# Fitting a nanobody to YdeE, one side chain at a time

How can a binder cover exposed aromatic and aliphatic side chains while also satisfying the polar and acidic groups among them? Burying the former is usually favorable, but separating the latter from water has a cost. This is the problem facing a nanobody (VHH) on YdeE, a putative transcriptional regulator from Gammaproteobacteria.

Target sequence: MELRLVSEKTINGISTRTNNAAEMSPNGKIPALWQSFDESIPVDYKNGERVYGAYYNYESDHNGMFTVLAGFDGQSYPSNVDIEQITIPKGKYLVFTYKGEMPQIAIDAWTEVWEYFSNESCEHQRLFSTDFEYYPNGNEIEVHIAVQ

Starting nanobody: EVQLVESGGGLVQPGGSLRLSCAASRFSVRAANLYWVRQAPGKGLEWVSEINPLDGSTKYPDSVKGRFTISRDNAKNTLYLQMNSLRPEDTAVYYCAAKILFFGGRYVDGDLDYRGQGTLVTVSS

The predicted pose of the binder on its target:
């Protein structure tokens, strides 16, 4: 993991409201959100567009409600899709990077996040403002956790 | 790959106790819905316990409630099933299982449900 100063980013996508208890049940919404994104949004990788996941509007901490957005940094998308634009704030992020096959690298990255912040003595404190995933390609993930 | 490895099964007399263990790798037990299922000879899978990692709540069917206790050790990344007052009808292969379907990560290629190979529990006099 690595501490990084990240510049403000604007991304476009589709979102849903959920919590971790629901996502660990049969009623989880995140997989369906990504399926809808992949079916609806033609990401133009050749022109440098990339995929992001965002987690924002936290009700509280990891136990509360939050909004998740499946998105990309492009500006061109079908007019019949209800697109939301959000801003990932400039700030300090603790970055967890993995390379390999999906879904395992996403599991690996988020496992390290949970293990790190479950340590009562950990150096960094989560803000629960906006966290995001960056997908440079189909074999890499960066998980960015906003910290003080 | 995600792996779940059960141990602790064996032969025990009615009224006895056993403690099953399930060692997990390549995911955190604190970030998954964890549960035990069993399969008696000639029968289908039966859900016997569940623990929610976020609030620690547990669930049991009436057939085992009060006799079985699910627990976990986050430091050892291990799930447990304490089985007391065992009966012949508890004879089964016991599997631990995990649903890794939390807030992290894009995936579209199927369920993140994982199950180990099982450990045999035989309750017989």
């Amino acid at each position: 993991m690595e501490l990084r100063l990240v510049s403000e980013k604007t991304i476009n996508g589709i979102s849903t409201r959920t919590n971790n208890a629901a996502e660990m049940s049969p009623n989880g919404k995140i997989p369906a959100l990504w399926q809808s994104f992949d079916e609806s949004i033609p990401v133009d990788y050749k022109n440098g567009e990339r995929v992001y996941g965002a987690y924002y509007n936290y009700e509280s901490d990891h136990n509360g409600m939050f909004t998740v957005l499946a998105g990309f940094d492009g500006q061109s998308y079908p007019s019949n899709v209800d697109i939301e634009q959000i801003t990932i704030p400039k700030g300090k992020y603790l970055v967890f990077t993995y390379k390999g096959e999906m879904p395992q690298i996403a599991i690996d990255a988020w496992t390290e996040v949970w293990e790190y912040f479950s340590n009562e003595s950990c150096e960094h404190q989560r803000l629960f403002s906006t966290d995001f995933e960056y997908y440079p390609n189909g074999n890499e993930i960066e998980v960015h956790i906003a910290v003080q | 790959e995600v792996q779940l490895v059960e141990s602790g099964g064996g032969l025990v007399q009615p009224g006895g106790s056993l403690r099953l263990s399930c060692a997990a790798s390549r995911f955190s037990v604190r970030a998954a819905n964890l549960y035990w299922v069993r399969q008696a000879p000639g029968k289908g899978l039966e859900w016997v316990s569940e623990i929610n990692p976020l609030d620690g709540s547990t669930k049991y069917p009436d057939s085992v409630k009060g006799r079985f206790t699910i627990s976990r050790d986050n430091a050892k990344n291990t799930l447990y099933l304490q089985m007391n007052s065992l009966r012949p009808e508890d004879t089964a292969v016991y599997y631990c299982a995990a649903k890794i379907l939390f807030f992290g990560g894009r995936y579209v290629d199927g369920d993140l449900d994982y199950r180990g190979q099982g450990t045999l529990v035989t309750v017989s006099s």

Nothing here is measured: all structures and effects on binding are model predictions. Numbering is sequential along each chain, rather than by an antibody scheme. Each mutant makes one substitution in the parent sequence, the best nanobody so far, and replaces it only by ranking better.

## Lys99 to Pro

Problem: The binder's Lys99, in CDR3, hydrogen bonds to the backbone of target Ser25. What does proline do here?

Solution: The mutant ranks far worse, and the model cannot place it reliably on the target. Proline lacks lysine's hydrogen-bond donor and restricts the backbone, so it may both remove an anchor and distort the loop.

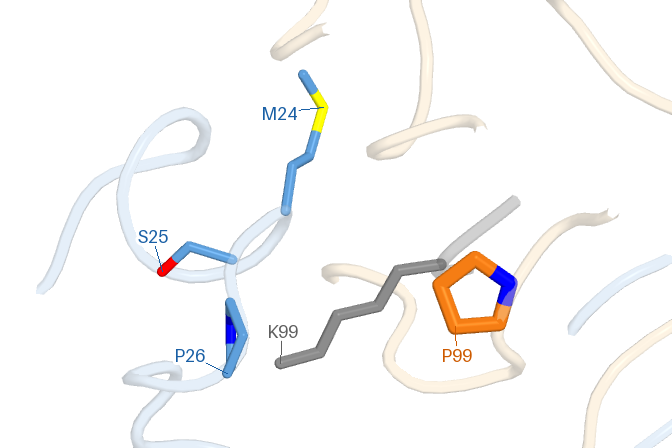
Lys99 to Pro near target Met24, Ser25 and Pro26, with the old side chain gray, the new one orange and target residues blue. Each close-up shows one of several predicted models, with close polar atoms joined by dashes; the text counts only contacts that most of the models share.

## Phe27 to Leu

Problem: In CDR1, Phe27 only grazes target Ile107 and Thr111. How does leucine compare?

Solution: The substitution is predicted to be tolerated, and the parent sequence stays. Leucine makes no lasting target contact, which suggests that the ring's glancing contacts matter little.

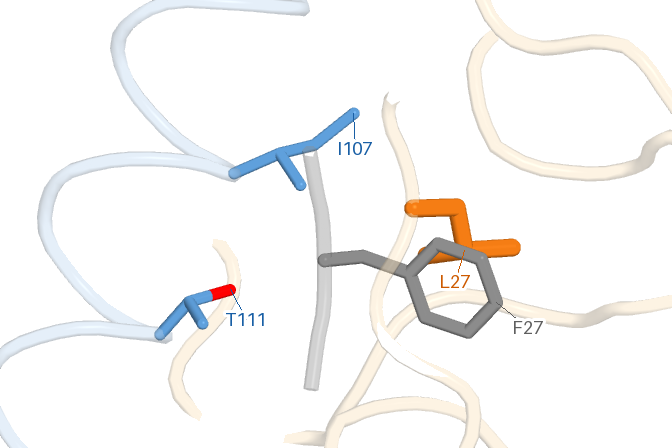
Phe27 to Leu beside target Ile107 and Thr111.

## Val108 to Thr

Problem: Val108 of CDR3 rests against target Trp34. What follows from threonine, similar in shape but more polar?

Solution: The ranking is essentially unchanged, so valine is retained. Threonine just brushes target Pro31, so valine's packing is probably a minor contribution.

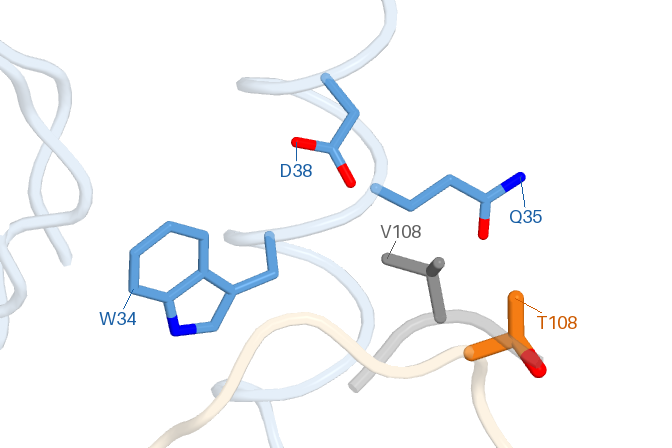
Val108 to Thr with target Trp34, Gln35 and Asp38.

## Ala32 to Tyr

Problem: Ala32, in CDR1, has no consistent contact with the target. How does a tyrosine mutant fare?

Solution: It is inferior by the score. No dependable bound arrangement emerges, so contacts cannot explain the result, though the ring may crowd neighboring binder residues.

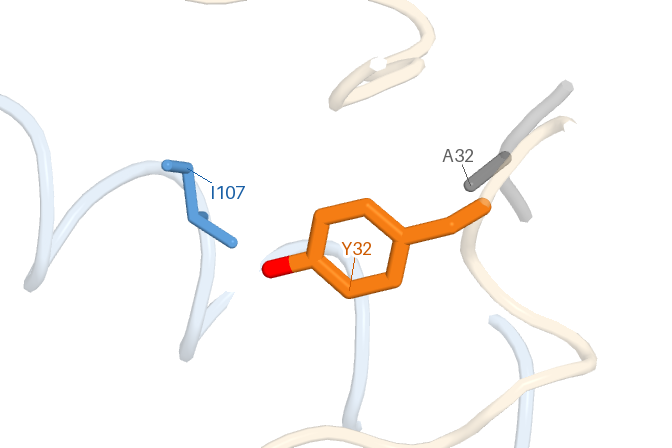
Ala32 to Tyr near target Ile107.

## Ala32 to Trp

Problem: The same alanine, without a steady target partner, now becomes tryptophan. What is the effect?

Solution: This mutant is less likely to bind, by the model, and its placement is also uncertain. Two unfavorable aromatic replacements suggest that space here is limited.

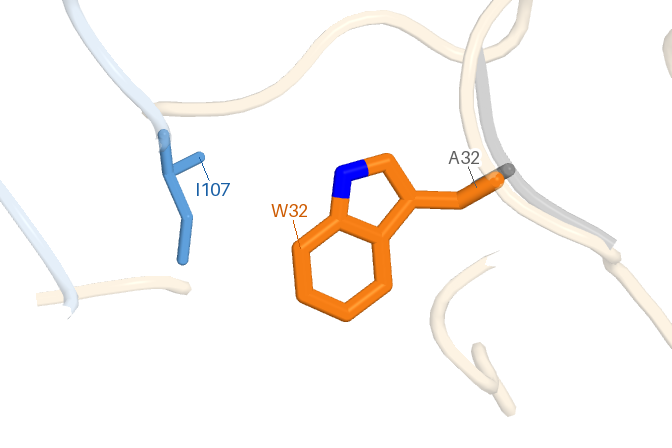
Ala32 to Trp near target Ile107, with the mutant laid onto the parent's pose.

## Arg106 to Tyr

Problem: Arg106 in CDR3 forms a salt bridge with target Asp38 and lies against target Trp34, Val51 and Tyr135, with a backbone hydrogen bond to the last. What happens with tyrosine?

Solution: The modelled interaction gets much stronger, and this mutant becomes the parent sequence. Tyrosine keeps the packing with target Val51 and Tyr135 and hydrogen bonds to target Tyr45. A rigid ring may suit this largely hydrophobic patch well enough to outweigh the lost salt bridge. Other contacts shift too: binder Lys99 gains target Met24, binder Phe102 leaves target Trp110, and binder Phe103 leaves target Asn20 and Trp114.

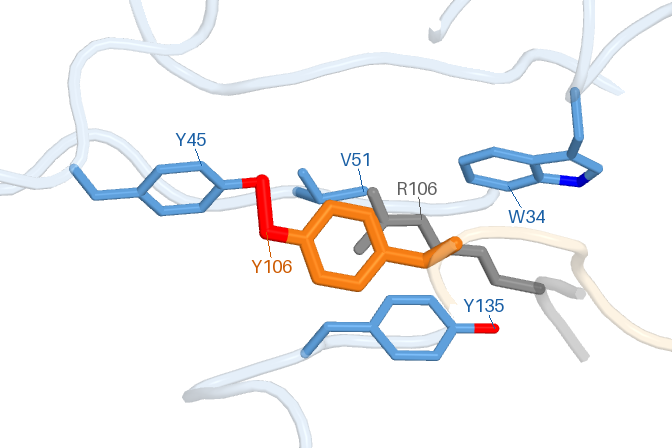
Arg106 to Tyr among target Trp34, Tyr45, Val51 and Tyr135, with the old binder laid onto the new pose.

## Phe102 to Thr

Problem: Phe102 of CDR3 now sits against target Ile30 and Pro31. How does the smaller threonine rank?

Solution: It is about level by the score and is not carried forward. Threonine still meets target Pro31, and a large ring appears dispensable in this setting.

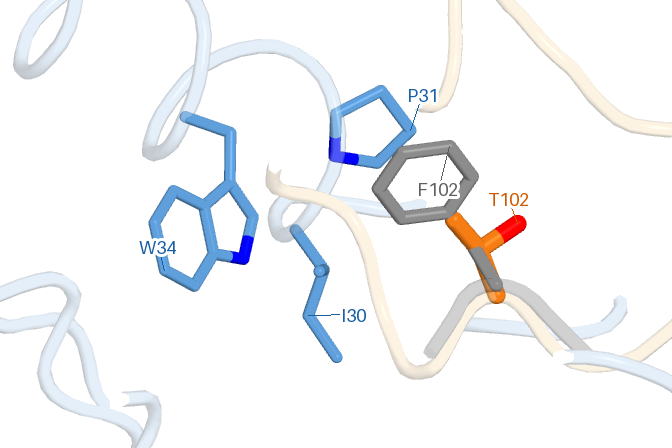
Phe102 to Thr with target Ile30, Pro31 and Trp34.

## Phe103 to Tyr

Problem: Phe103, in CDR3, leans on target Trp110. What comes of adding a hydroxyl to make tyrosine?

Solution: The substitution is predicted to be advantageous and joins the parent sequence. Tyrosine hydrogen bonds to target Asn20 and nestles among target Asn20, Ile30, Tyr55 and Trp110. The polar bond plausibly holds the ring where it can pack more fully.

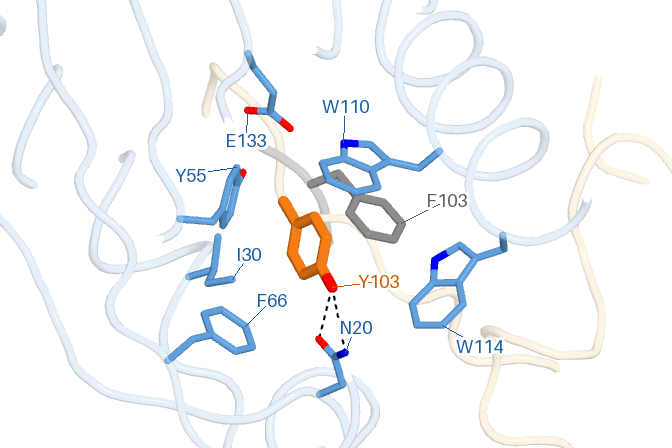
Phe103 to Tyr amid target residues including Asn20, Ile30, Tyr55 and Trp110.

## Phe27 to Gln

Problem: The binder's Phe27 still makes only slight contact with target Ile107 and Thr111. What does glutamine change?

Solution: By the model, this mutant is far less likely to bind, and it finds no reliable pose. Since leucine is tolerated in an earlier parent, the position may need a hydrophobic side chain to support CDR1 itself.

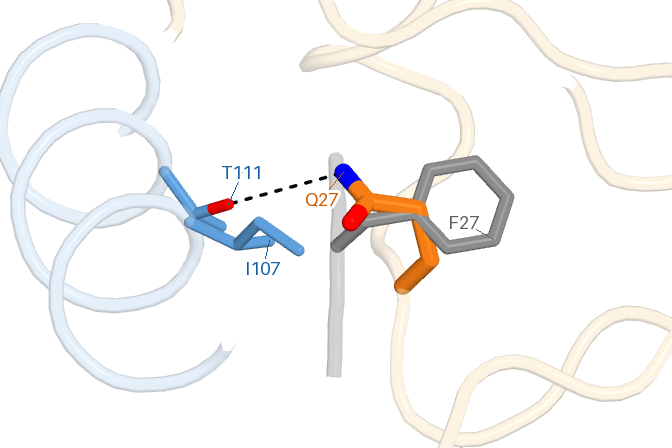
Phe27 to Gln beside target Ile107 and Thr111.

## Tyr103 to Ile

Problem: The binder's Tyr103 hydrogen bonds to target Asn20 and also touches target Ile30, Tyr55 and Trp110. How does isoleucine perform?

Solution: The modelled interaction gets weaker. Isoleucine contacts target Ala106, Ile107 and Trp110, while binder Phe102 trades target Pro103 and Ala106 for Ile30. Hydrophobicity alone apparently cannot replace tyrosine's reach and hydrogen bond.

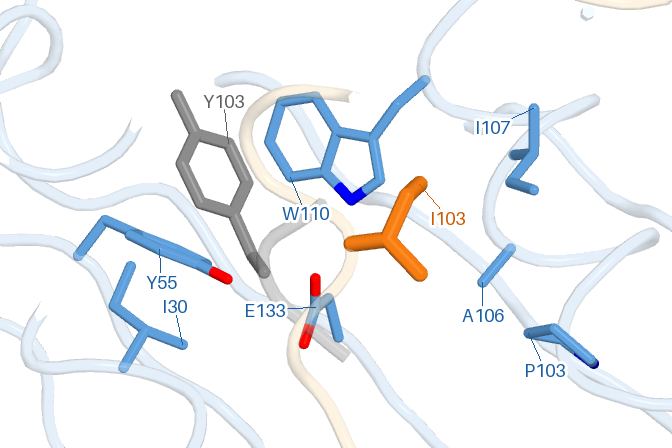
Tyr103 to Ile with target residues including Ala106, Ile107 and Trp110.

## Val108 to Tyr

Problem: In the current parent sequence, binder Val108 lies against target Pro103. What results from tyrosine?

Solution: The mutant is superior by the score and becomes the parent sequence. Tyrosine covers both Met102 and Pro103 of the target, probably burying nonpolar surface beyond the reach of valine or threonine.

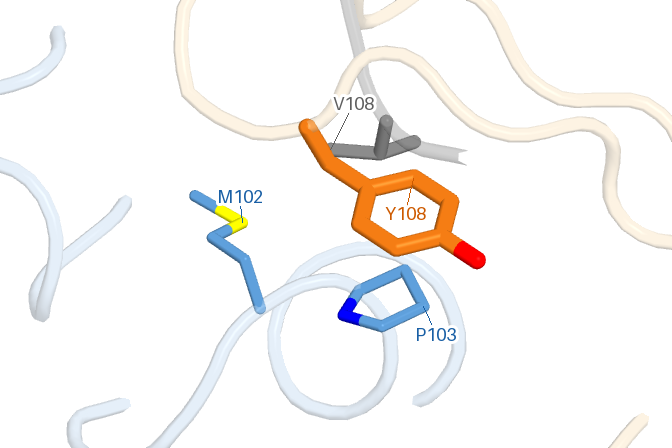
Val108 to Tyr beside target Met102 and Pro103.

## Gly105 to Val

Problem: Gly105 of CDR3 only skims target Trp34. What happens when it becomes valine?

Solution: The substitution is predicted to be severely damaging. Valine packs against target Trp34 and Tyr135, with a backbone hydrogen bond to the latter, and binder Phe102 gains target Ile107. However, binder Tyr106 loses target Phe37, Asp38 and Val51. Glycine's small size or flexibility may be what lets that neighbor settle into place.

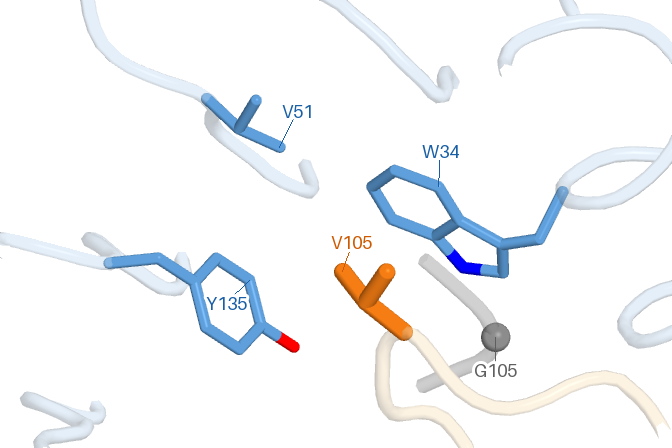
Gly105 to Val with target Trp34, Val51 and Tyr135.

## Asn52 to Val

Problem: Asn52, in CDR2, has a marginal contact with target Ala21. How does valine compare?

Solution: It ranks far worse. Valine has no stable target contact, and although binder Tyr107 gains target Met102, binder Lys99 and Leu112 lose target Ser25 and Ile107, respectively. The local contacts do not explain so large an effect; asparagine may help organize the binder's loops.

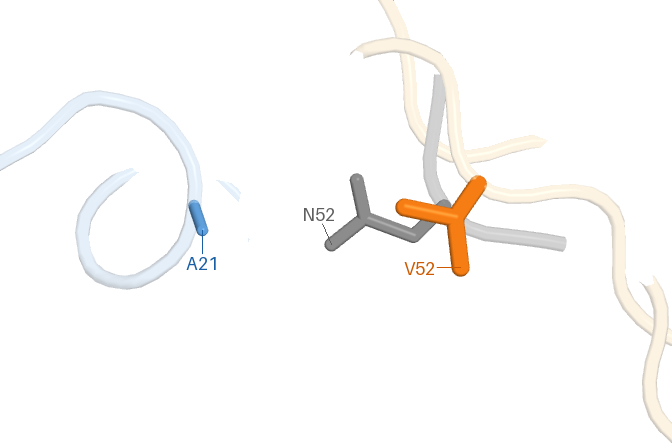
Asn52 to Val near target Ala21.

## Tyr108 to His

Problem: The binder's Tyr108 covers target Met102 and Pro103. What does a different ring, histidine, do?

Solution: The modelled interaction gets much weaker. Histidine lies instead against target Trp34, Gln35 and Asp38, hydrogen bonding to the last. Binder Tyr106 loses its packing with target Trp34, Phe37 and Asp38 and leans on target Tyr45. Binder Phe102 gains target Ile107, and the backbone of binder Gly105 bonds to target Tyr135. The smaller, more polar ring seems to abandon the nonpolar patch and displace binder Tyr106.

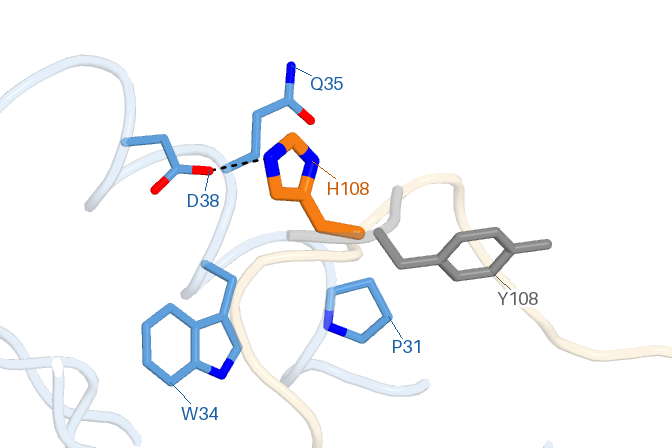
Tyr108 to His near target Pro31, Trp34, Gln35 and Asp38, with the old binder laid onto the new pose.

## Tyr103 to Pro

Problem: The binder's Tyr103 retains its packing and its bond to target Asn20, while its backbone hydrogen bonds to target Trp34. How does proline fare?

Solution: The mutant is far inferior by the score. Proline touches target Trp110 and makes a backbone hydrogen bond to target Tyr55, and binder Tyr106 gains target Tyr135. Losing both original hydrogen bonds and most of the ring's packing probably outweighs these gains.

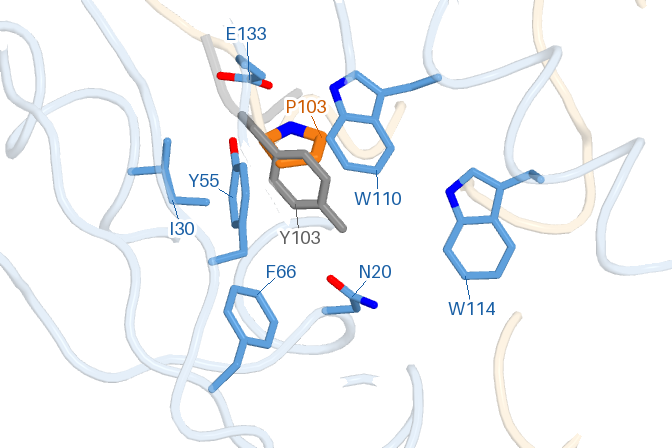
Tyr103 to Pro amid target residues including Asn20, Ile30, Tyr55 and Trp110.

## What YdeE wants from a binder

The best design carries Arg106 to Tyr, Phe103 to Tyr and Val108 to Tyr. It ranks far better than the start, and its interface is predicted with confidence.

Final sequence: EVQLVESGGGLVQPGGSLRLSCAASRFSVRAANLYWVRQAPGKGLEWVSEINPLDGSTKYPDSVKGRFTISRDNAKNTLYLQMNSLRPEDTAVYYCAAKILFYGGYYYDGDLDYRGQGTLVTVSS

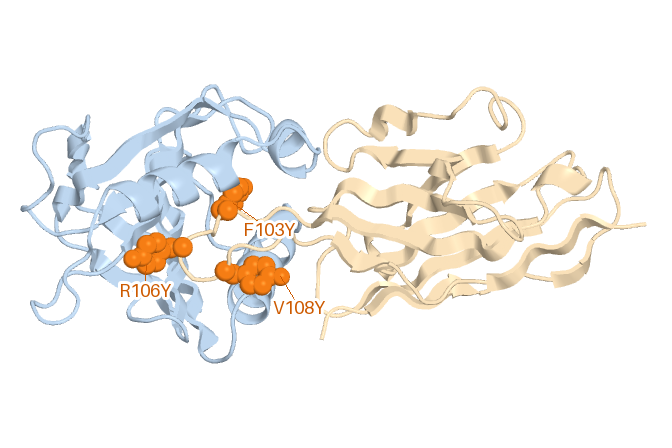
The whole final complex, with the target pale blue, the binder pale orange and side chains that differ from the start as orange spheres.

The predictions favor a CDR3 rich in tyrosine, which combines broad packing with hydrogen bonding. Binder Tyr103 fits among target Ile30, Tyr55 and Trp110 while bonding to Asn20. Binder Tyr106 covers target Trp34, Phe37, Asp38 and Val51 and, like binder Tyr107, bonds to target Tyr45. Binder Tyr108 spans target Met102 and Pro103.

Around this core, binder Arg26 and Arg30 form salt bridges with target Asp108 and Glu115, and binder Leu54 and Leu101 pack around target Met24, although no mutant tests these contacts.

The predictions also favor preserving binder residues that hardly meet the target: a hydrophobic side chain at 27, a small one at 32, asparagine at 52 and glycine at 105. They argue against proline at 99 or 103, isoleucine at 103, histidine at 108, and new contacts that come at the cost of unseating binder Tyr106.